# Editing a minibinder against an HTH MarR-type protein

The target is an HTH marR-type domain-containing protein from Actinomycetes.

Target sequence: MHGTDAVAIVEIINAEGRGLPLRPAHLAERIGLTTGATSILLNRLEKAGHVVRTHEHRDRRVVTLRSTPGIHAAATAFYEPLSRLLGTVLGDYSAADLERTDSVVSRLRSTMHTHMSELDPPDRSPAS

Starting binder: SSSPERIVLFYAFLRSGGKDPNFSRFISFLKRLPEDRRRRILYELLKEMFGDDITDSLFEQFYRVLFD

Here is the predicted structure of the unmutated complex.
Amino acid sequence: MHGTDAVAIVEIINAEGRGLPLRPAHLAERIGLTTGATSILLNRLEKAGHVVRTHEHRDRRVVTLRSTPGIHAAATAFYEPLSRLLGTVLGDYSAADLERTDSVVSRLRSTMHTHMSELDPPDRSPAS
Amino acid sequence: SSSPERIVLFYAFLRSGGKDPNFSRFISFLKRLPEDRRRRILYELLKEMFGDDITDSLFEQFYRVLFD
């Protein structure tokens, strides 16, 4: 997955959440790609199971873009361990303690680092 | 999963409307802070998780989903 792919999916999820799902032409404008490059990107995202083209408009020739339930299920499964670690960290502090920004930030950074390290080998391998 | 894919999954996770109780509590804590402080904390956390793959545009999308 490329960085442009991530931006595109985030834009699609955001528009979907606002109740105004994007059309391919609107996505192309937002991410600064040609319509041709956007079509190639969308084909890749559909093949990966991240996005679907839908025909929700009264005019059935109109295509809108939606995220798949698979993204949301994968997100929950991938980040549930981090949620548990966060809960442990938050449980170590009273409400007054949680108001101290520097202490909480340091602990949260360590929690995020631990989660990301557990997903990758100890040495950093290049991304495939 | 790649780093860009992990960013998308985190955005989707947070967008789920705060159904996760631990992240809901975390976000509620951040909402009590001044805006400049919660921005700094969110930025530092996302940079720790994703490094340079977090762009200013992606950061603003995360900020908006959590606090707007």

All structures and binding effects here are predicted by computation, not measured.

## Trial 1

The binder changes Y to F at position 11, which touches target V10 and I13, and S to R at position 57, which has no steady contact. How does predicted binding shift, if at all?

It shifts upward, and both edits are kept. Binder F11 also reaches target N14, while binder R57 lies against target V7 and forms a salt bridge with E11. That charge pairing may help.

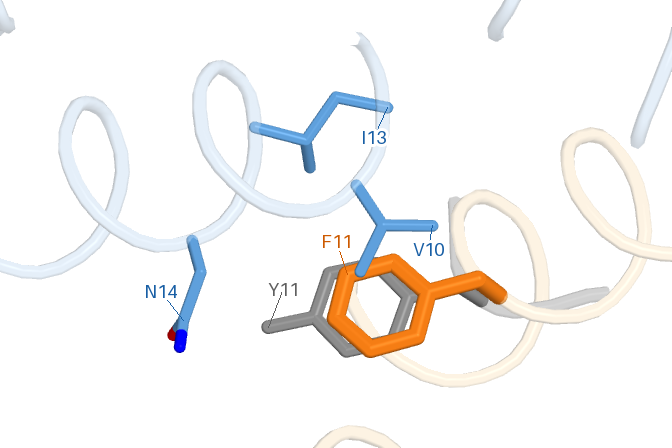
Y to F at position 11 (old side chain gray, new orange), with target V10, I13 and N14 (blue). The close-ups each come from a single predicted structure, whose polar contacts are dashed; the discussion ignores those that don't recur across predictions.

## Trial 2

Next come R to W at position 15, against target I13 and G17; R to K at position 32, paired with target E99; and V to N at position 65, grazing target N14. Is modelled binding tighter, looser or the same?

Much looser. Binder W15 stays against the same residues and N65 hydrogen-bonds to target R18, but the shorter lysine loses the salt bridge, a possible cost.

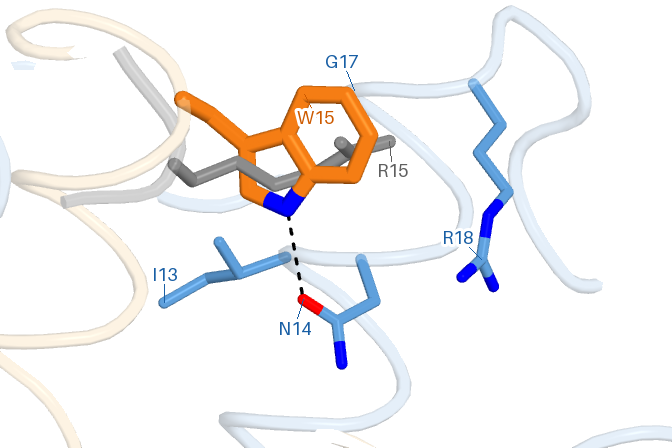
R to W at position 15, with target I13, N14, G17 and R18.

## Trial 3

This trial changes R to Q at position 15, beside target I13 and G17; F to I at position 29, on target L98; and Q to M at position 61, hydrogen-bonded to target E11 and N14. Does it improve on the best design so far?

Yes, predicted binding improves greatly, and all three edits stay. Binder Q15 hydrogen-bonds to the target's I13 backbone, I29 keeps its contact, and M61 lies across target V10, E11 and N14. Methionine may cover this patch better, though no edit is tested alone.

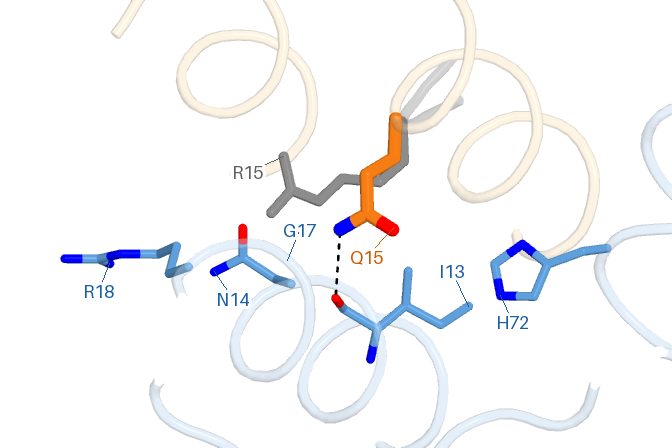
R to Q at position 15, with target I13, N14, G17, R18 and H72.

## Trial 4

The edits are N to S at position 22, hydrogen-bonded to target S83, and R to E at position 57, paired with target E11. True or false: this variant outperforms the best design so far.

False, it is predicted to underperform badly. Binder S22 bonds to the target's G87 backbone instead, and E57 loses steady contact, perhaps repelled by target E11.

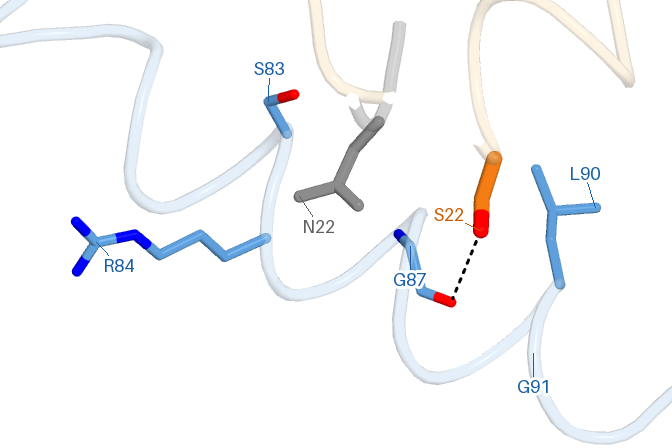
N to S at position 22, with target S83, R84, G87, L90 and G91.

## Trial 5

Now the binder changes S to M at position 1, grazing target F78, and P to L at position 4, touching target M1. Does it retain, exceed or fall short of the binding of the best design so far?

It exceeds it in the model, and both edits are carried forward. Binder M1 settles on target F78, and binder L4 spans target M1, H2, G3 and A6, probably burying more nonpolar surface. Binder Q15 gains a hydrogen bond to target H72, and R57 one to target T4.

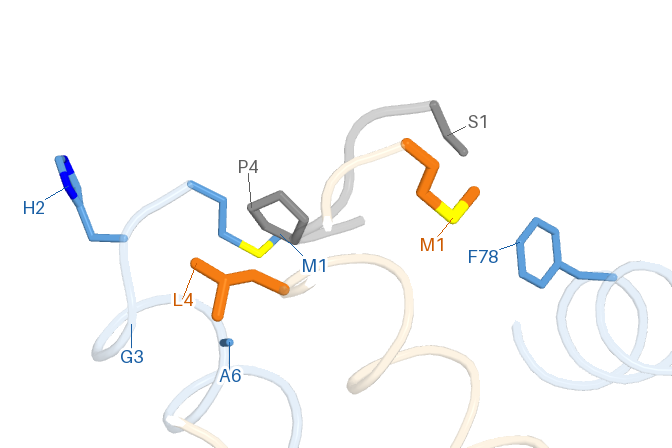
P to L at position 4 and S to M at position 1, with target M1, H2, G3, A6 and F78.

## Trial 6

Take V to A at position 8, touching target A6 and I9, and A to R at position 12, touching target I71. Could these boost affinity?

No, predicted affinity drops. Binder R12 reaches target I13, H72 and A75 too, but binder A8 makes only glancing contact. Alanine may leave a gap, or arginine may crowd a largely nonpolar patch.

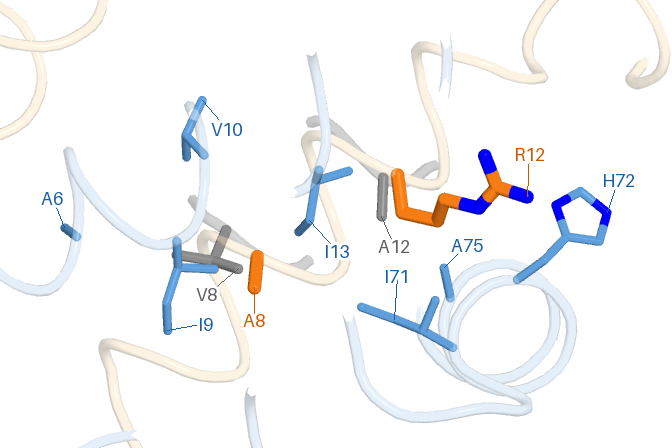
A to R at position 12 and V to A at position 8, with target A6, I9, V10, I13, I71, H72 and A75.

## Trial 7

Here the edits are F to Y at position 11 and M to A at position 61, both touching target V10 and N14. Which way does computed binding move?

Downward. The tyrosine adds a hydrogen bond to target N14, but the alanine only brushes target V10. Losing methionine's coverage plausibly outweighs the new bond.

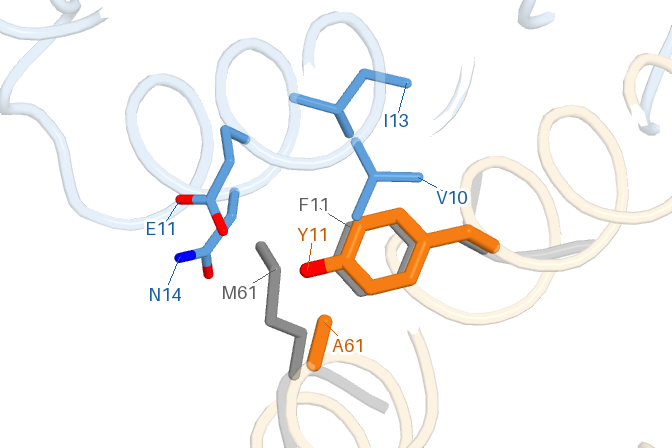
F to Y at position 11 and M to A at position 61, with target V10, E11, I13 and N14.

## Trial 8

This variant has A to R at position 12, beside target I71, and R to P at position 25, which rests on target L90 and bonds to its backbone. Tighter, looser or unchanged?

Looser, by prediction. Binder R12 hydrogen-bonds to target H72 while binder Q15 loses its own bond there, suggesting competition. The proline makes no steady contact and may distort the binder's second helix.

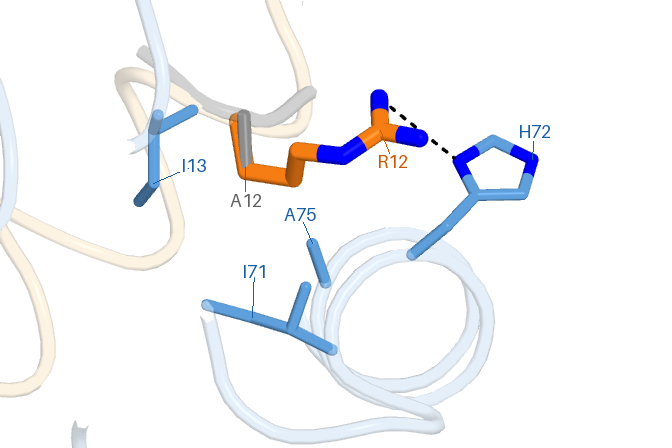
A to R at position 12, with target I13, I71, H72 and A75.

## Trial 9

The binder changes N to D at position 22, bonded to target S83; F to Y at position 26, on target L86, L90 and L108; and E to R at position 48, bonded to target R109 and H113. Is this an improvement?

No, it is a large predicted step backward, and the binder shifts position. The aspartate loses the hydrogen bonds, the tyrosine no longer reaches target L108, and the arginine loses steady contact, probably repelled by target R109.

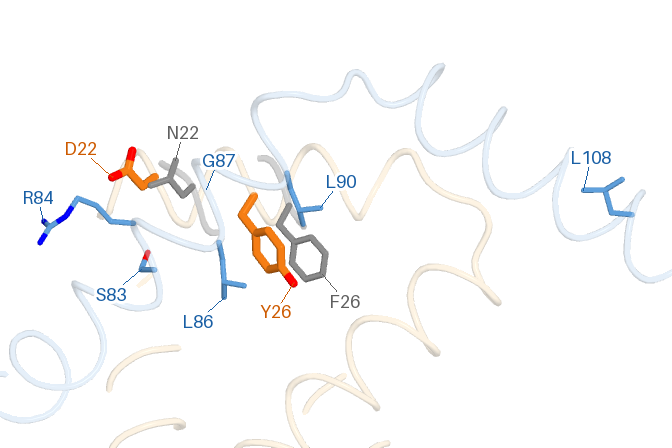
N to D at position 22 and F to Y at position 26, with target S83, R84, L86, G87, L90 and L108.

## Trial 10

Consider F to Q at position 11, on target V10, I13 and N14; R to E at position 57, touching target T4 and V7; and R to E at position 64, without steady contact. Would this beat the best design so far?

No, it is computed to trail far behind. Binder Q11 no longer touches target N14, and E57 loses the hydrogen bond to target T4. Glutamine likely covers the nonpolar patch less well than a ring.

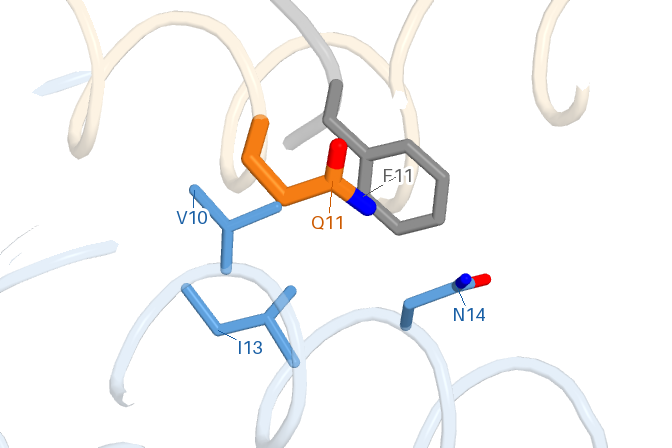
F to Q at position 11, with target V10, I13 and N14.

## Trial 11

Next are R to D at position 6, touching target F78, M116, L119 and D120; N to G at position 22, bonded to target S83; and M to L at position 49, on target M112 and M116. Is binding retained, exceeded or reduced?

Predicted binding falls far short. Binder D6 keeps only a backbone hydrogen bond to target Y79, G22 makes faint contact, and L49 none that lasts. The shorter side chains apparently cannot reach, and the salt bridge to target D120 is gone.

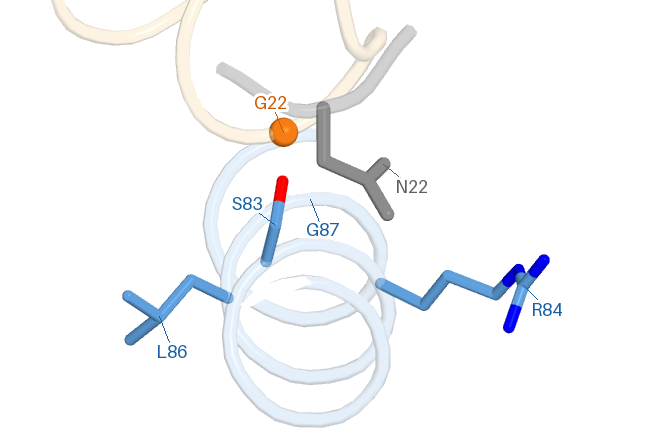
N to G at position 22, with target S83, R84, L86 and G87.

## Trial 12

This trial changes F to V at position 13, on target A75, T76 and Y79, and D to S at position 20, hydrogen-bonded to target S83. Might affinity rise?

No, it is expected to fall sharply. The valine misses target T76 and the serine loses its hydrogen bond, so both may be too small.

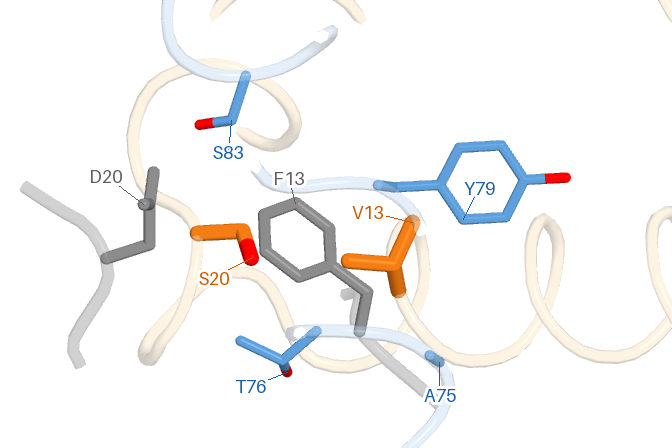
F to V at position 13 and D to S at position 20, with target A75, T76, Y79 and S83.

## Trial 13

The edits are E to D at position 5, touching target M1, and L to H at position 45, against target L108 and R109. How does binding respond?

It shifts far downward in the model. Binder D5 finds a hydrogen bond to target H50, but H45 has no steady contact. Polar histidine probably suits this spot less than leucine.

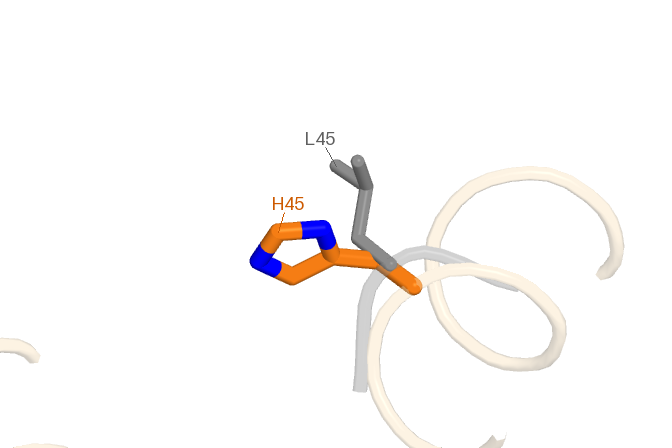
L to H at position 45, with the old binder laid onto the new pose and no target residue close enough to draw.

## Trial 14

Now take N to D at position 22, bonded to target S83, and R to Q at position 64, without steady contact. What is the verdict on binding?

It is predicted to loosen. Binder Q64 still has no steady partner, while D22 touches target S83 and G87 without hydrogen bonds. This points toward asparagine's amide, which can donate a hydrogen bond where aspartate cannot.

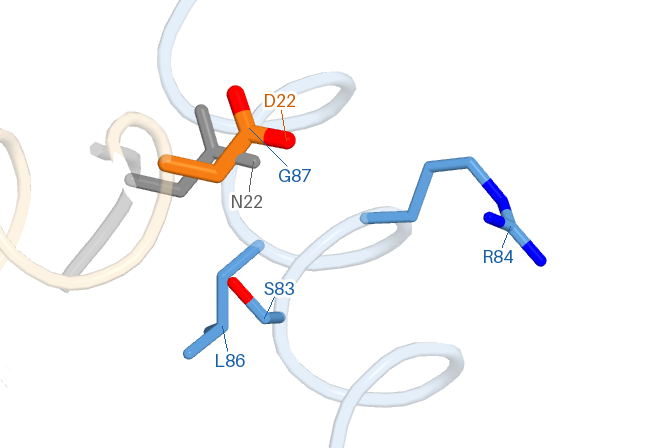
N to D at position 22, with target S83, R84, L86 and G87.

## Trial 15

The binder changes F to W at position 13, on target A75, T76 and Y79; I to V at position 41, on target V105; and E to G at position 44, paired with target R109. Is it better than the best design so far?

No, predicted binding steps backward. Tryptophan, like valine, misses target T76, suggesting shape matters more than bulk. The other two positions lose steady contact, including a salt bridge.

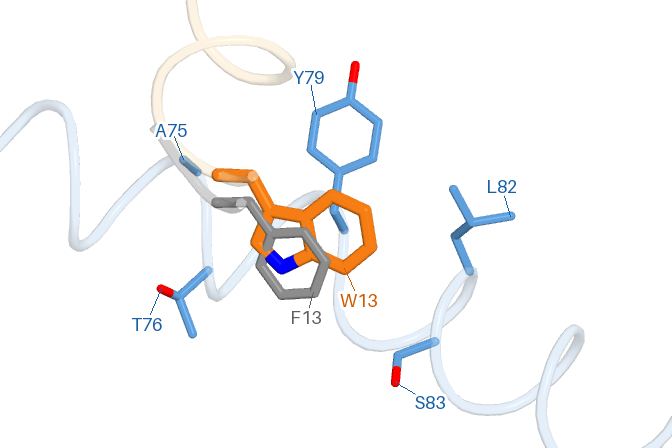
F to W at position 13, with target A75, T76, Y79, L82 and S83.

## Trial 16

This variant has M to R at position 1, on target F78; F to E at position 23, on target L82, S83 and L86; and L to I at position 33, on target E99. True or false: it outperforms the best design so far.

False, it is predicted to underperform. Binder R1 still touches target F78, but E23 and I33 lose steady contact. A charge beside two target leucines is a likely liability.

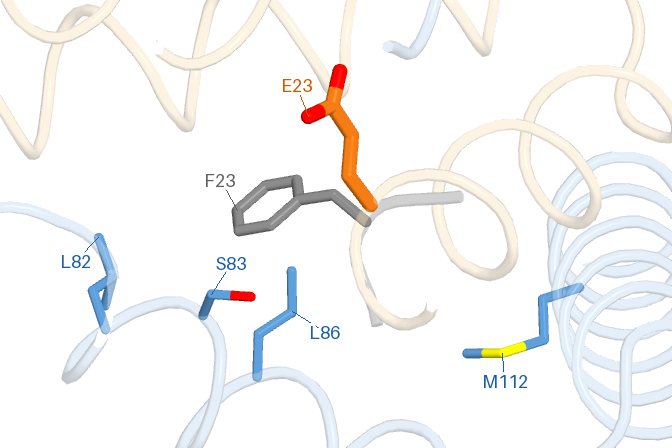
F to E at position 23, with target L82, S83, L86 and M112.

## What the target wants

The best design overall comes from trial 5 and carries the edits of trials 1, 3 and 5. It is predicted to bind far better than the starting binder.

Final binder: MSSLERIVLFFAFLQSGGKDPNFSRFISILKRLPEDRRRRILYELLKEMFGDDITDRLFEMFYRVLFD

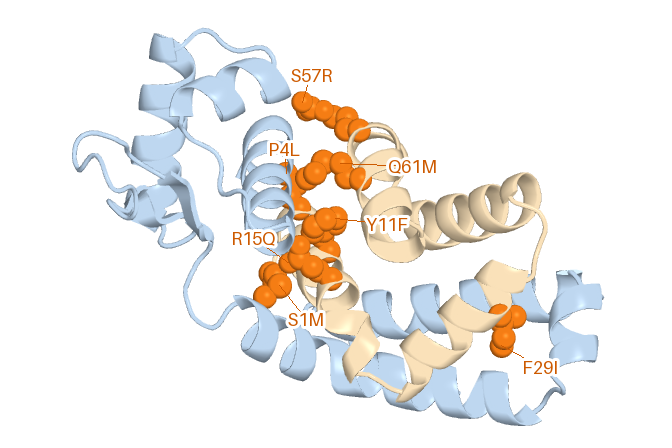
The final complex, with the target pale blue, the binder pale orange and side chains that differ from the start as orange spheres.

Because edits came in groups, preferences at single positions are inferences. The predictions favor nonpolar coverage of the target's first helix and N-terminus by binder L4, V8, F11 and M61. They also favor binder M1 and F13 around target A75 to Y79, F23 and F26 on the leucines around target L86, and I41, L45 and M49 along target V105 to M116.

Among polar contacts, they favor binder Q15 near target I13 and H72, and D20 and N22 at target S83. Charges do best when complementary: binder R6, R32 and R57 near target D120, E99 and E11, and binder E44 and E48 at target R109.

The predictions argue against replacing binder N22, reversing those charges, shrinking well-seated side chains, putting arginine at position 12, or placing polar groups against the target's leucines.